The target is a TIGR03757 family integrating conjugative element protein from Pseudomonadota.

Target sequence: MLVVTDSRHPVQAPAGVRIIELDQATRIEVELAAHLPADPQQAAALVRQRLHDGGEALQRRIGHAYQGVADAWGLGIAKIPAVVVDRRYVVYGEPDVPRAVARINAYRSTQP

Starting nanobody, numbered sequentially along the chain: EVQLVESGGGLVQAGGSLRLSCVASGITFGLFGMAWYRQPPGNERDWVATIALELTFYADSVKGRFTVSRDNAKNTLYLQMNSLEPEDTATYYCWDGSNRIWGQGTLVTVSS

Every structure and binding outcome here is a computed prediction, not a measurement.

The first design makes the edits F32T and G33M in CDR1 and T50W in CDR2. Frankly, it looks like a large step backward in predicted binding. In the starting nanobody, Phe32 rests on the target's Thr26, Gly33 grazes its Glu29, and Thr50 lies against its Tyr66. The variant cannot be placed reliably, so its contacts are unknown. Crowding by methionine and tryptophan is plausible, as is the loss of the phenyl ring. The starting sequence remains the current lead.

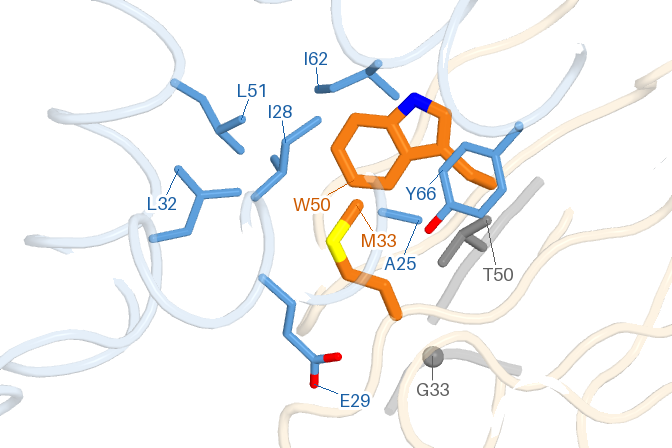
T50W and G33M near the target's Glu29, Ile62 and Tyr66, with old side chains in gray, new ones in orange and target residues in blue. Each close-up shows one of several predicted models, with close polar atoms joined by dashes; the description keeps to bonds found in a majority of the models.

The next design combines L53F and L55R in CDR2 with R100K in CDR3. By the model's reckoning, it is a far weaker binder than the current lead. Again, no trustworthy pose emerges. The binder's Leu55 sits on the target's Val47, whereas Leu53 has no consistent partner and Arg100 only brushes the surface. Putting a charge on that nonpolar contact is the likeliest problem. The edits are dropped.

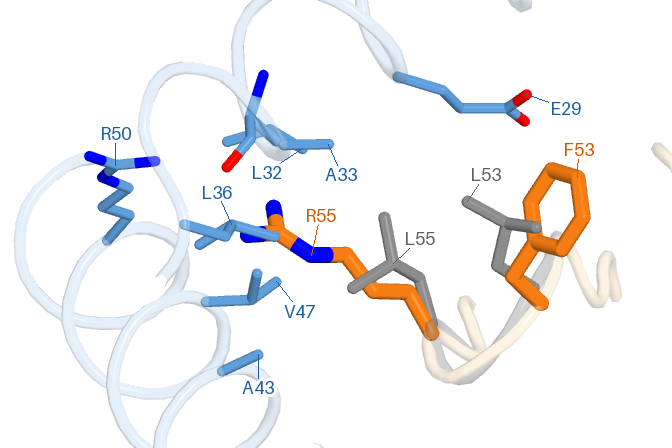
L53F and L55R near the target's Leu32, Ala33 and Val47, with the variant laid onto the earlier pose.

With E54D, L55F and R100K in place, the target is predicted to be engaged far better than by the current lead. The binder's Phe55 keeps the leucine's contact with the target's Val47 and extends to its Leu51. Neither Asp54 nor Lys100 holds a steady contact. A broader ring covering more hydrophobic helix surface is the natural explanation, although the three edits are not separated. This design becomes the current lead.

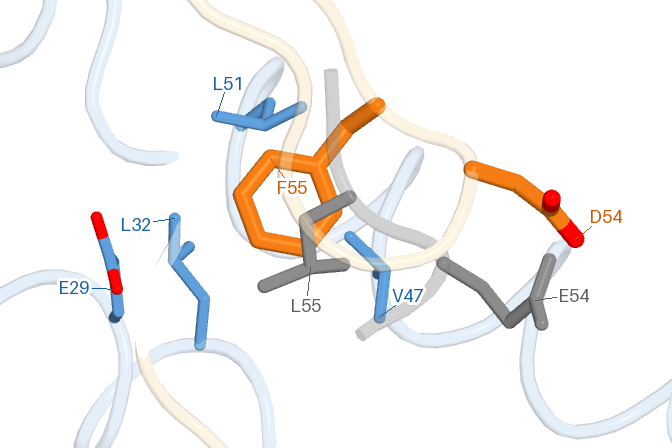
L55F and E54D beside the target's Leu32, Val47 and Leu51.

The variant carrying G33E and F55L shows much poorer predicted binding. In the current lead, the backbone of Gly33 hydrogen-bonds to the target's Glu29, and a glutamate here instead brings two negative charges together. The restored Leu55 reaches the target's Glu29, Leu32 and Val47 but gives up Leu51, while the binder's Phe32 leaves the target's Thr26. Repulsion and reduced hydrophobic cover may both contribute. Neither edit is kept.

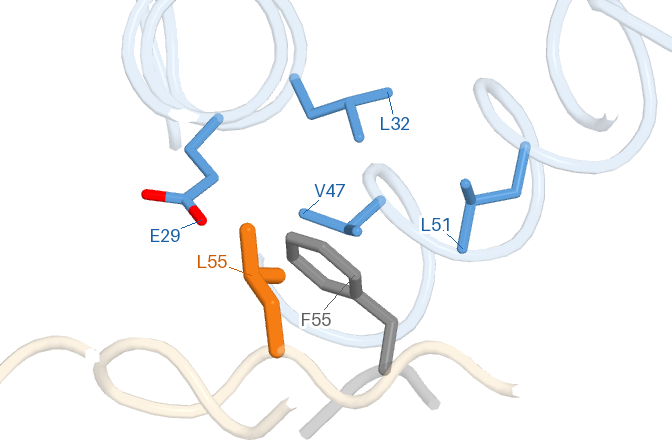
F55L among the target's Glu29, Leu32, Val47 and Leu51.

Another design pairs F55L with W95L in CDR3. Of the two, the current lead and this variant, the better predicted binder is the lead, by a wide margin. Leu55 again misses the target's Leu51, and Leu95 scarcely reaches the target's Val69, which the tryptophan covers. The binder's Phe32 also slips from the target's Thr26 to Glu29. Shrinking two aromatics probably leaves nonpolar surface poorly filled, and both stay in the lead.

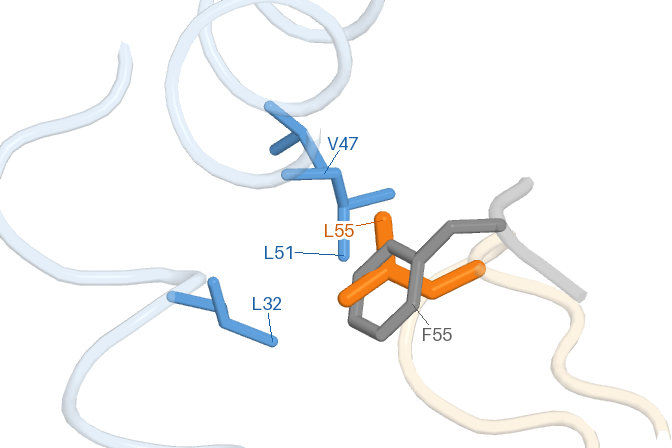
F55L with the target's Leu32, Val47 and Leu51.

If the binder undergoes L31F and F32Y in CDR1, its complex is expected to form about as readily as the current lead's. Tyr32 lies on the target's Thr26 just as phenylalanine does, which suggests that the added hydroxyl is tolerated. Position 31 goes from a glancing touch on the target's Glu29 to no stable contact, so its new ring adds nothing visible. The lead is unchanged.

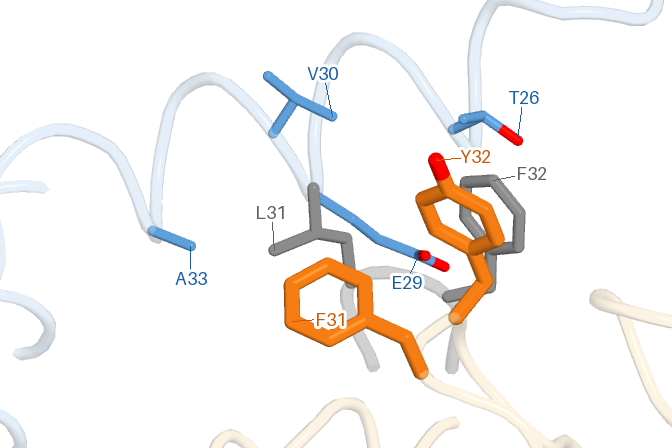
F32Y and L31F near the target's Thr26, Glu29 and Val30.

The L53F and Y58F mutant, edited twice in CDR2, honestly looks like an improvement in predicted binding. Leu53 touches the target's small Ala33, whereas Phe53 lies against its Val47 and Arg48, where a flat ring can cover both a branched side chain and the aliphatic stem of an arginine. Phe58 makes only a faint new contact with the target's Gln59. Position 53 thus seems the likelier contributor, and both edits enter the current lead.

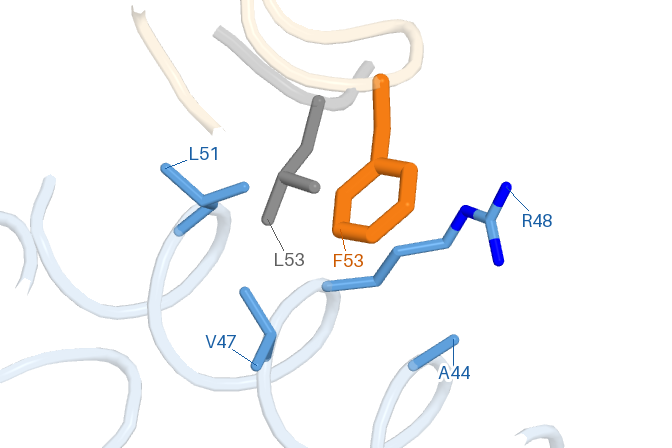
L53F beside the target's Val47, Arg48 and Leu51, with the old binder laid onto the new pose.

The following design brings together L31R, M34L, G97H and N99R. As modelled, it is a stronger binder than the current lead. In CDR3, Gly97 has no lasting contact, but His97 packs against the target's Ala25 and Tyr66 and hydrogen-bonds to its Thr26. A ring with polar nitrogens suits that mixed surface and may explain the gain, though no design tests it alone.

The binder's Arg31, Leu34 and Arg99 have no steady partners, and Arg31 gives up the contacts that Leu31 makes in the preceding lead with the target's Glu29, Leu32 and Val47. Elsewhere, Phe55 adds the target's Arg50, and the backbone of Phe58 bonds to its Gln59. All four edits are carried forward.

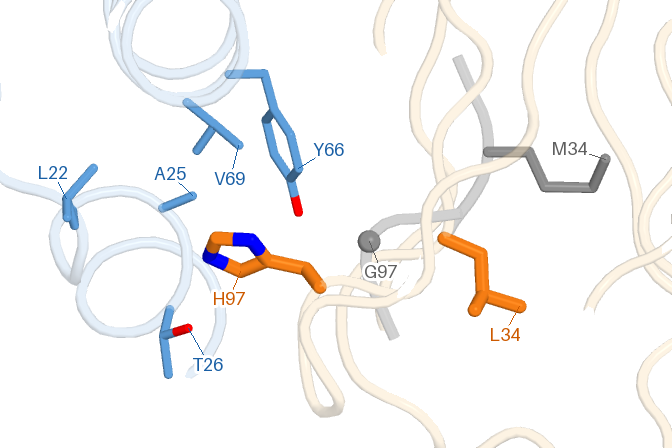
G97H and M34L, shown with the target's Ala25, Thr26 and Tyr66.

With F53Y and T56I in CDR2, the target is engaged less well in the prediction than by the current lead. Phe53, which in this lead has settled on the target's Glu29 and Ala33, moves as a tyrosine to its Ala43, Ala44 and Val47. Ile56 loses the threonine's light touch on the target's Leu51 and Gln59. The cost may lie in CDR1, where Phe32 leaves the target's Thr26 and Val30, and Gly33 loses its hydrogen bond. The edits are discarded.

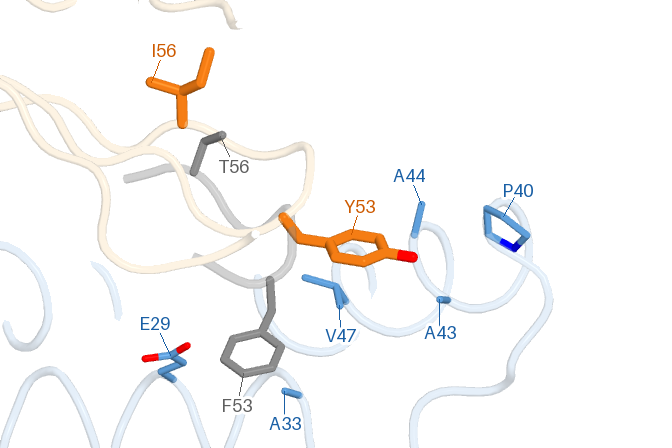
F53Y and T56I with the target's Glu29, Ala33, Ala43, Ala44 and Val47.

A design with G33M, F53L, F55R and H97F shows far poorer predicted binding. The pose shifts, with Met33 trading the glycine's hydrogen bond for packing on the target's Glu29 and Tyr66, and Leu53 moving to its Val47 and Leu51. Arg55 bonds to the backbone of the target's Leu51 but abandons its Leu32, Val47 and Arg50. Phe97 cannot make the histidine's hydrogen bond to the target's Thr26. A new salt bridge from the binder's Arg31 to the target's Glu29 apparently does not compensate, and the current lead stands.

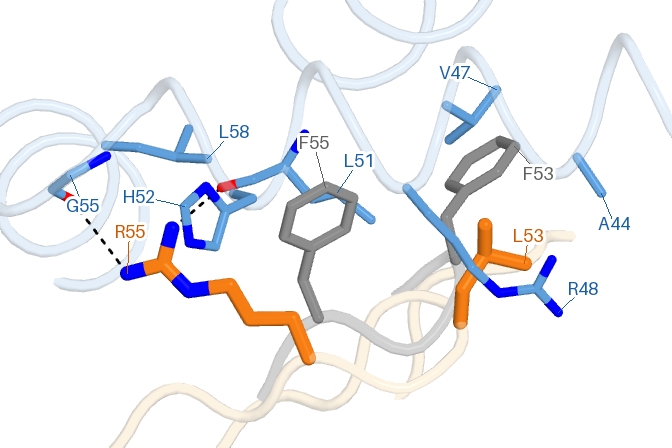
F55R and F53L near the target's Val47, Arg48 and Leu51, with the old binder laid onto the new pose.

Between the current lead and a variant with G33Y, F55V, F57V and F58L, the better predicted binder is the lead. Tyr33 leans on the target's Glu29 without the glycine's hydrogen bond, and the binder shifts. Val55 and Val57 both lose the target's Leu32, Val57 also loses the target's Leu58, and position 58 of the binder no longer bonds to Gln59 on the target. Valine is hydrophobic but probably too short to span these helices as phenylalanine does. Nothing is retained.

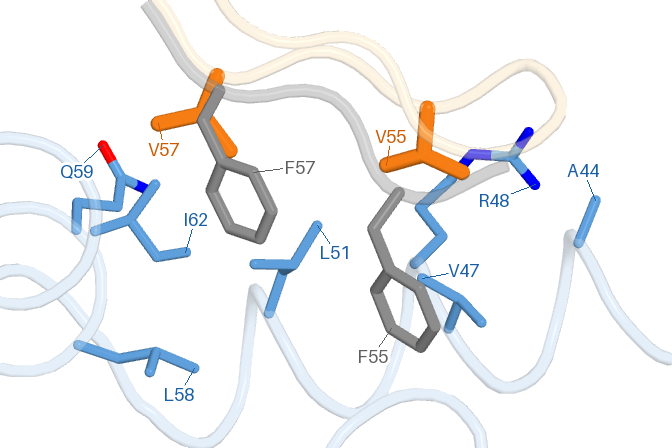
F55V and F57V against the target's Val47, Leu51, Leu58 and Ile62.

If the binder takes G33R, D54S, F55V and K100R, its complex is predicted to form much less readily. Arg33 makes a salt bridge with the target's Glu29, but the binder's Phe32 and Ala35 lose their packing. Val55 slides toward the target's Ala44 and Arg48, away from its Leu32, Arg50 and Leu51. Positions 54 and 100 are marginal before and after. The charge pair seems not to repay the lost packing, so the current lead stays.

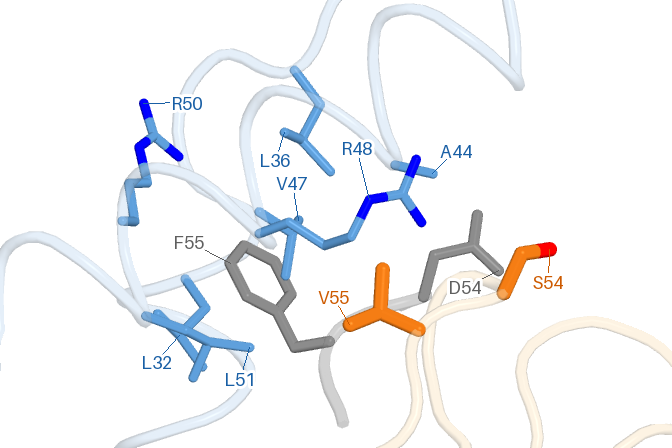
F55V and D54S with the target's Leu32, Ala44, Val47, Arg48 and Leu51.

The F32L, D54N and F58R mutant looks, on prediction, like a step backward. The binder's Leu32 keeps the target's Thr26 but misses Val30, which the larger ring reaches. Asn54 loses a faint contact with the target's Val47, and Arg58 lacks the backbone bond to its Gln59. The binder's Trp47, Phe55 and Phe57 each shed a contact as well, so several small losses may add up. The design is set aside.

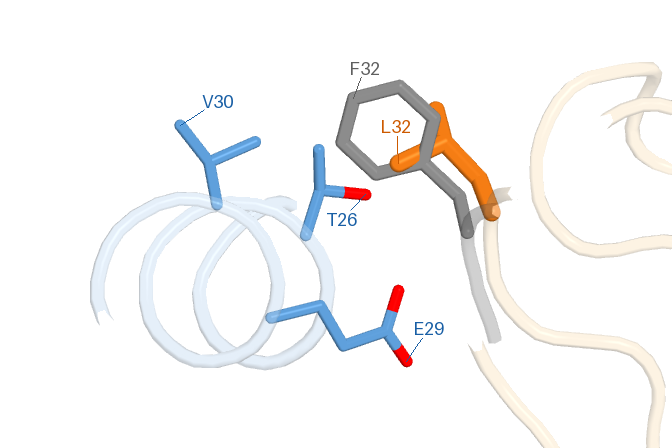
F32L beside the target's Thr26, Glu29 and Val30.

By the model's account, the variant with F32G, G33N and F55Q is a much weaker binder than the current lead. Gly32 has no side chain to cover the target's Thr26 and Val30, and Asn33 bonds to its Tyr66 in place of Glu29. Gln55 still meets the target's Val47 and Leu51 but not its Leu32 or Arg50. Removing two rings probably costs more than the new polar contact returns. These edits go no further.

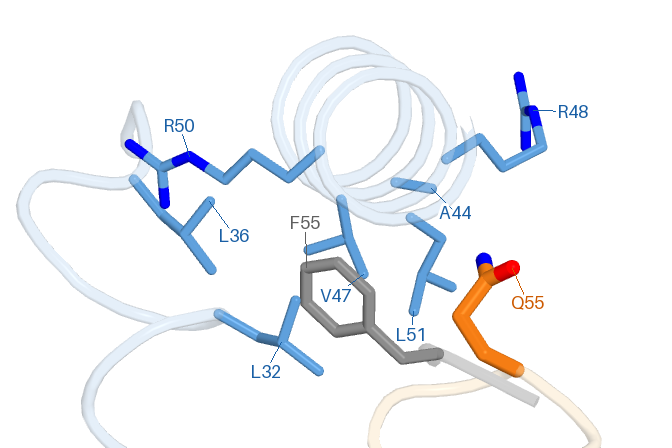
F55Q among the target's Leu32, Val47, Arg50 and Leu51.

With G33L, T50I and F53L in place, modelled engagement of the target is far worse than for the current lead. Locally the packing looks reasonable: Leu33 meets the target's Glu29 and Tyr66, Ile50 adds its Ile62, and Leu53 moves to its Ala44 and Val47. However, the pose shifts, the hydrogen bond from position 33 disappears, and Phe32 leaves the target's Thr26 and Val30. With Phe55 retained, this suggests that bulk at position 33 may itself be harmful. The lead is kept.

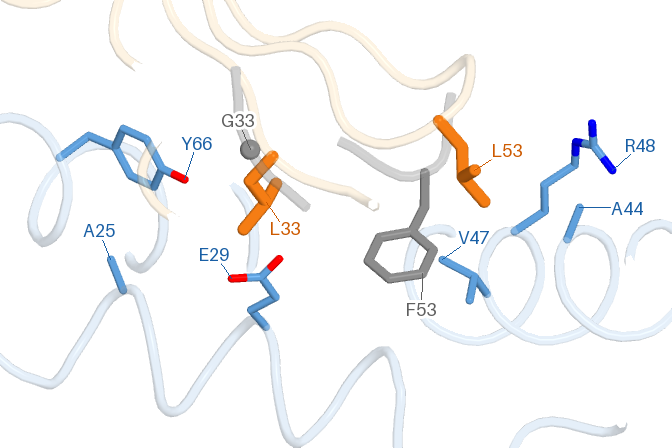
F53L and G33L near the target's Glu29, Val47 and Tyr66, with the old binder laid onto the new pose.

The G33F, F55M and T56Q variant shows much poorer computed binding. Phe33 presses on the target's Glu29 where the glycine backbone bonds to it, and the binder is again displaced. Met55 contacts the target's Arg48 and Leu51, holding only Leu51 of the ring's former partners, while Gln56 finds nothing steady. A flexible chain seems a poor substitute for the broad ring. None of this is adopted.

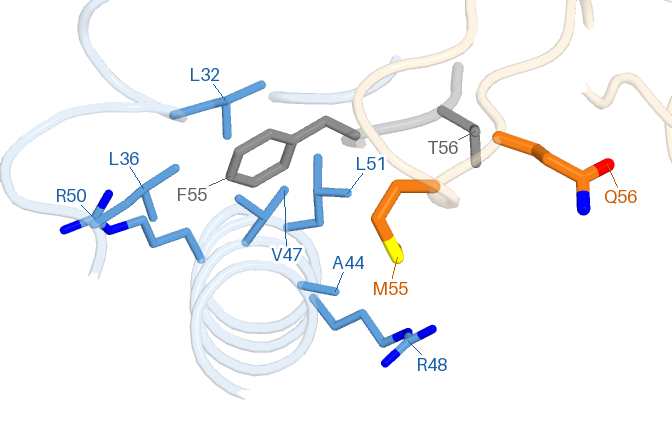
F55M and T56Q with the target's Leu32, Val47, Arg48 and Leu51.

Setting the current lead against a design with G33N, F55M and F57T, the prediction prefers the lead. Asn33 hydrogen-bonds to the target's Glu29 and Tyr66, yet the pose still shifts and Phe32 is displaced. Met55 again lies on the target's Arg48 and Leu51. Thr57 keeps the target's Gln59 and Ile62 but loses its Leu32, Leu51 and Leu58. Extra hydrogen bonds apparently cannot replace that leucine contact, and the lead holds.

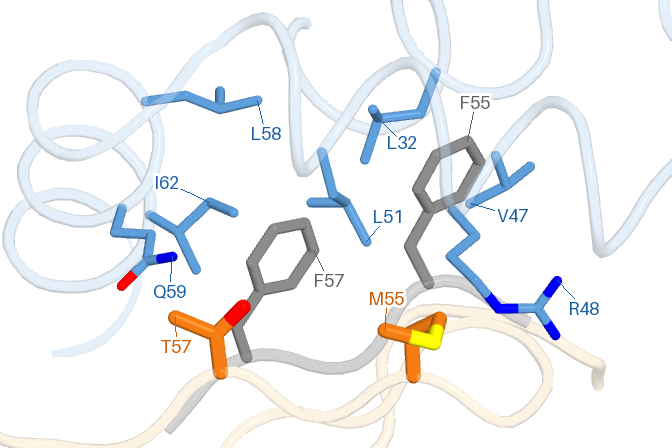
F57T and F55M with the target's Leu32, Leu51, Leu58 and Ile62.

If the binder undergoes F32L, A52P and F57L, its complex is expected to form less readily. The binder's Leu32 moves from the target's Thr26 and Val30 to Glu29, while Pro52 gives up the alanine's contact with that glutamate. Leu57 misses the same three target leucines as threonine does, suggesting that reach and shape matter beyond hydrophobicity. Proline may also constrain CDR2. The edits are not kept.

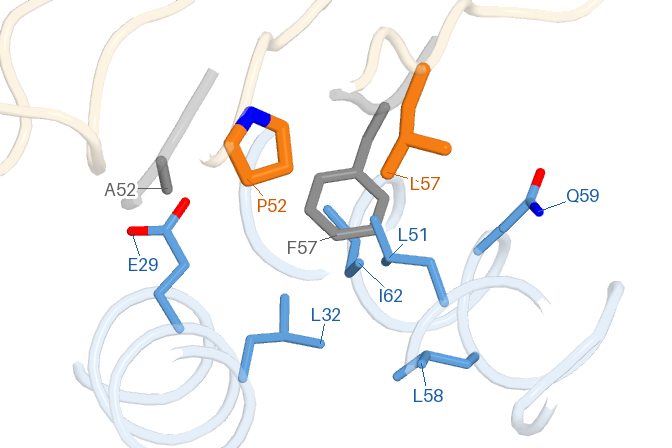
F57L and A52P near the target's Glu29, Leu32, Leu51, Leu58 and Ile62.

The best design overall carries L31R, M34L, L53F, E54D, L55F, Y58F, G97H, N99R and R100K. It is predicted to bind far better than the starting nanobody, with a confidently modelled interface.

Final sequence: EVQLVESGGGLVQAGGSLRLSCVASGITFGRFGLAWYRQPPGNERDWVATIAFDFTFFADSVKGRFTVSRDNAKNTLYLQMNSLEPEDTATYYCWDHSRKIWGQGTLVTVSS

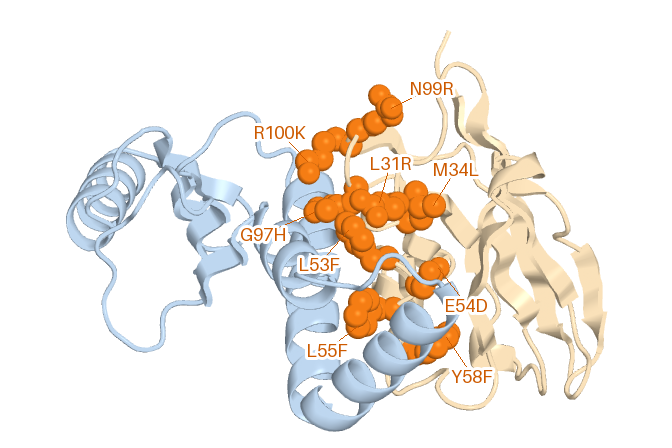
The final complex, with the target in pale blue, the binder in pale orange and side chains that differ from the start as orange spheres.

The predictions favor broad aromatic cover of this target's helices. The binder's Phe55 and Phe57 share a largely hydrophobic patch formed by the target's Leu32, Val47, Leu51, Leu58 and Ile62, with Phe53 nearby on its Glu29 and Ala33. Binder position 32 suits phenylalanine, or apparently tyrosine, against the target's Thr26. Position 33 is best left as glycine, with its backbone bonded to the target's Glu29. Position 97 suits histidine, which offers both packing and a hydrogen bond.

The favored design also keeps the binder's Tyr37, Arg45, Trp47, Trp95 and Trp102 along the target helix running from Ile62 to Trp73. Salt bridges join the binder's Glu44 and Lys63 to the target's Arg87 and Glu56, respectively.

The predictions argue against any side chain tried at binder position 33, against smaller or polar replacements for the rings at 55 and 57, and against non-aromatic residues at 32. New polar contacts do not rescue designs that lose this packing. Because every design combines edits, these preferences rest on recurring patterns and remain inferences for any single position.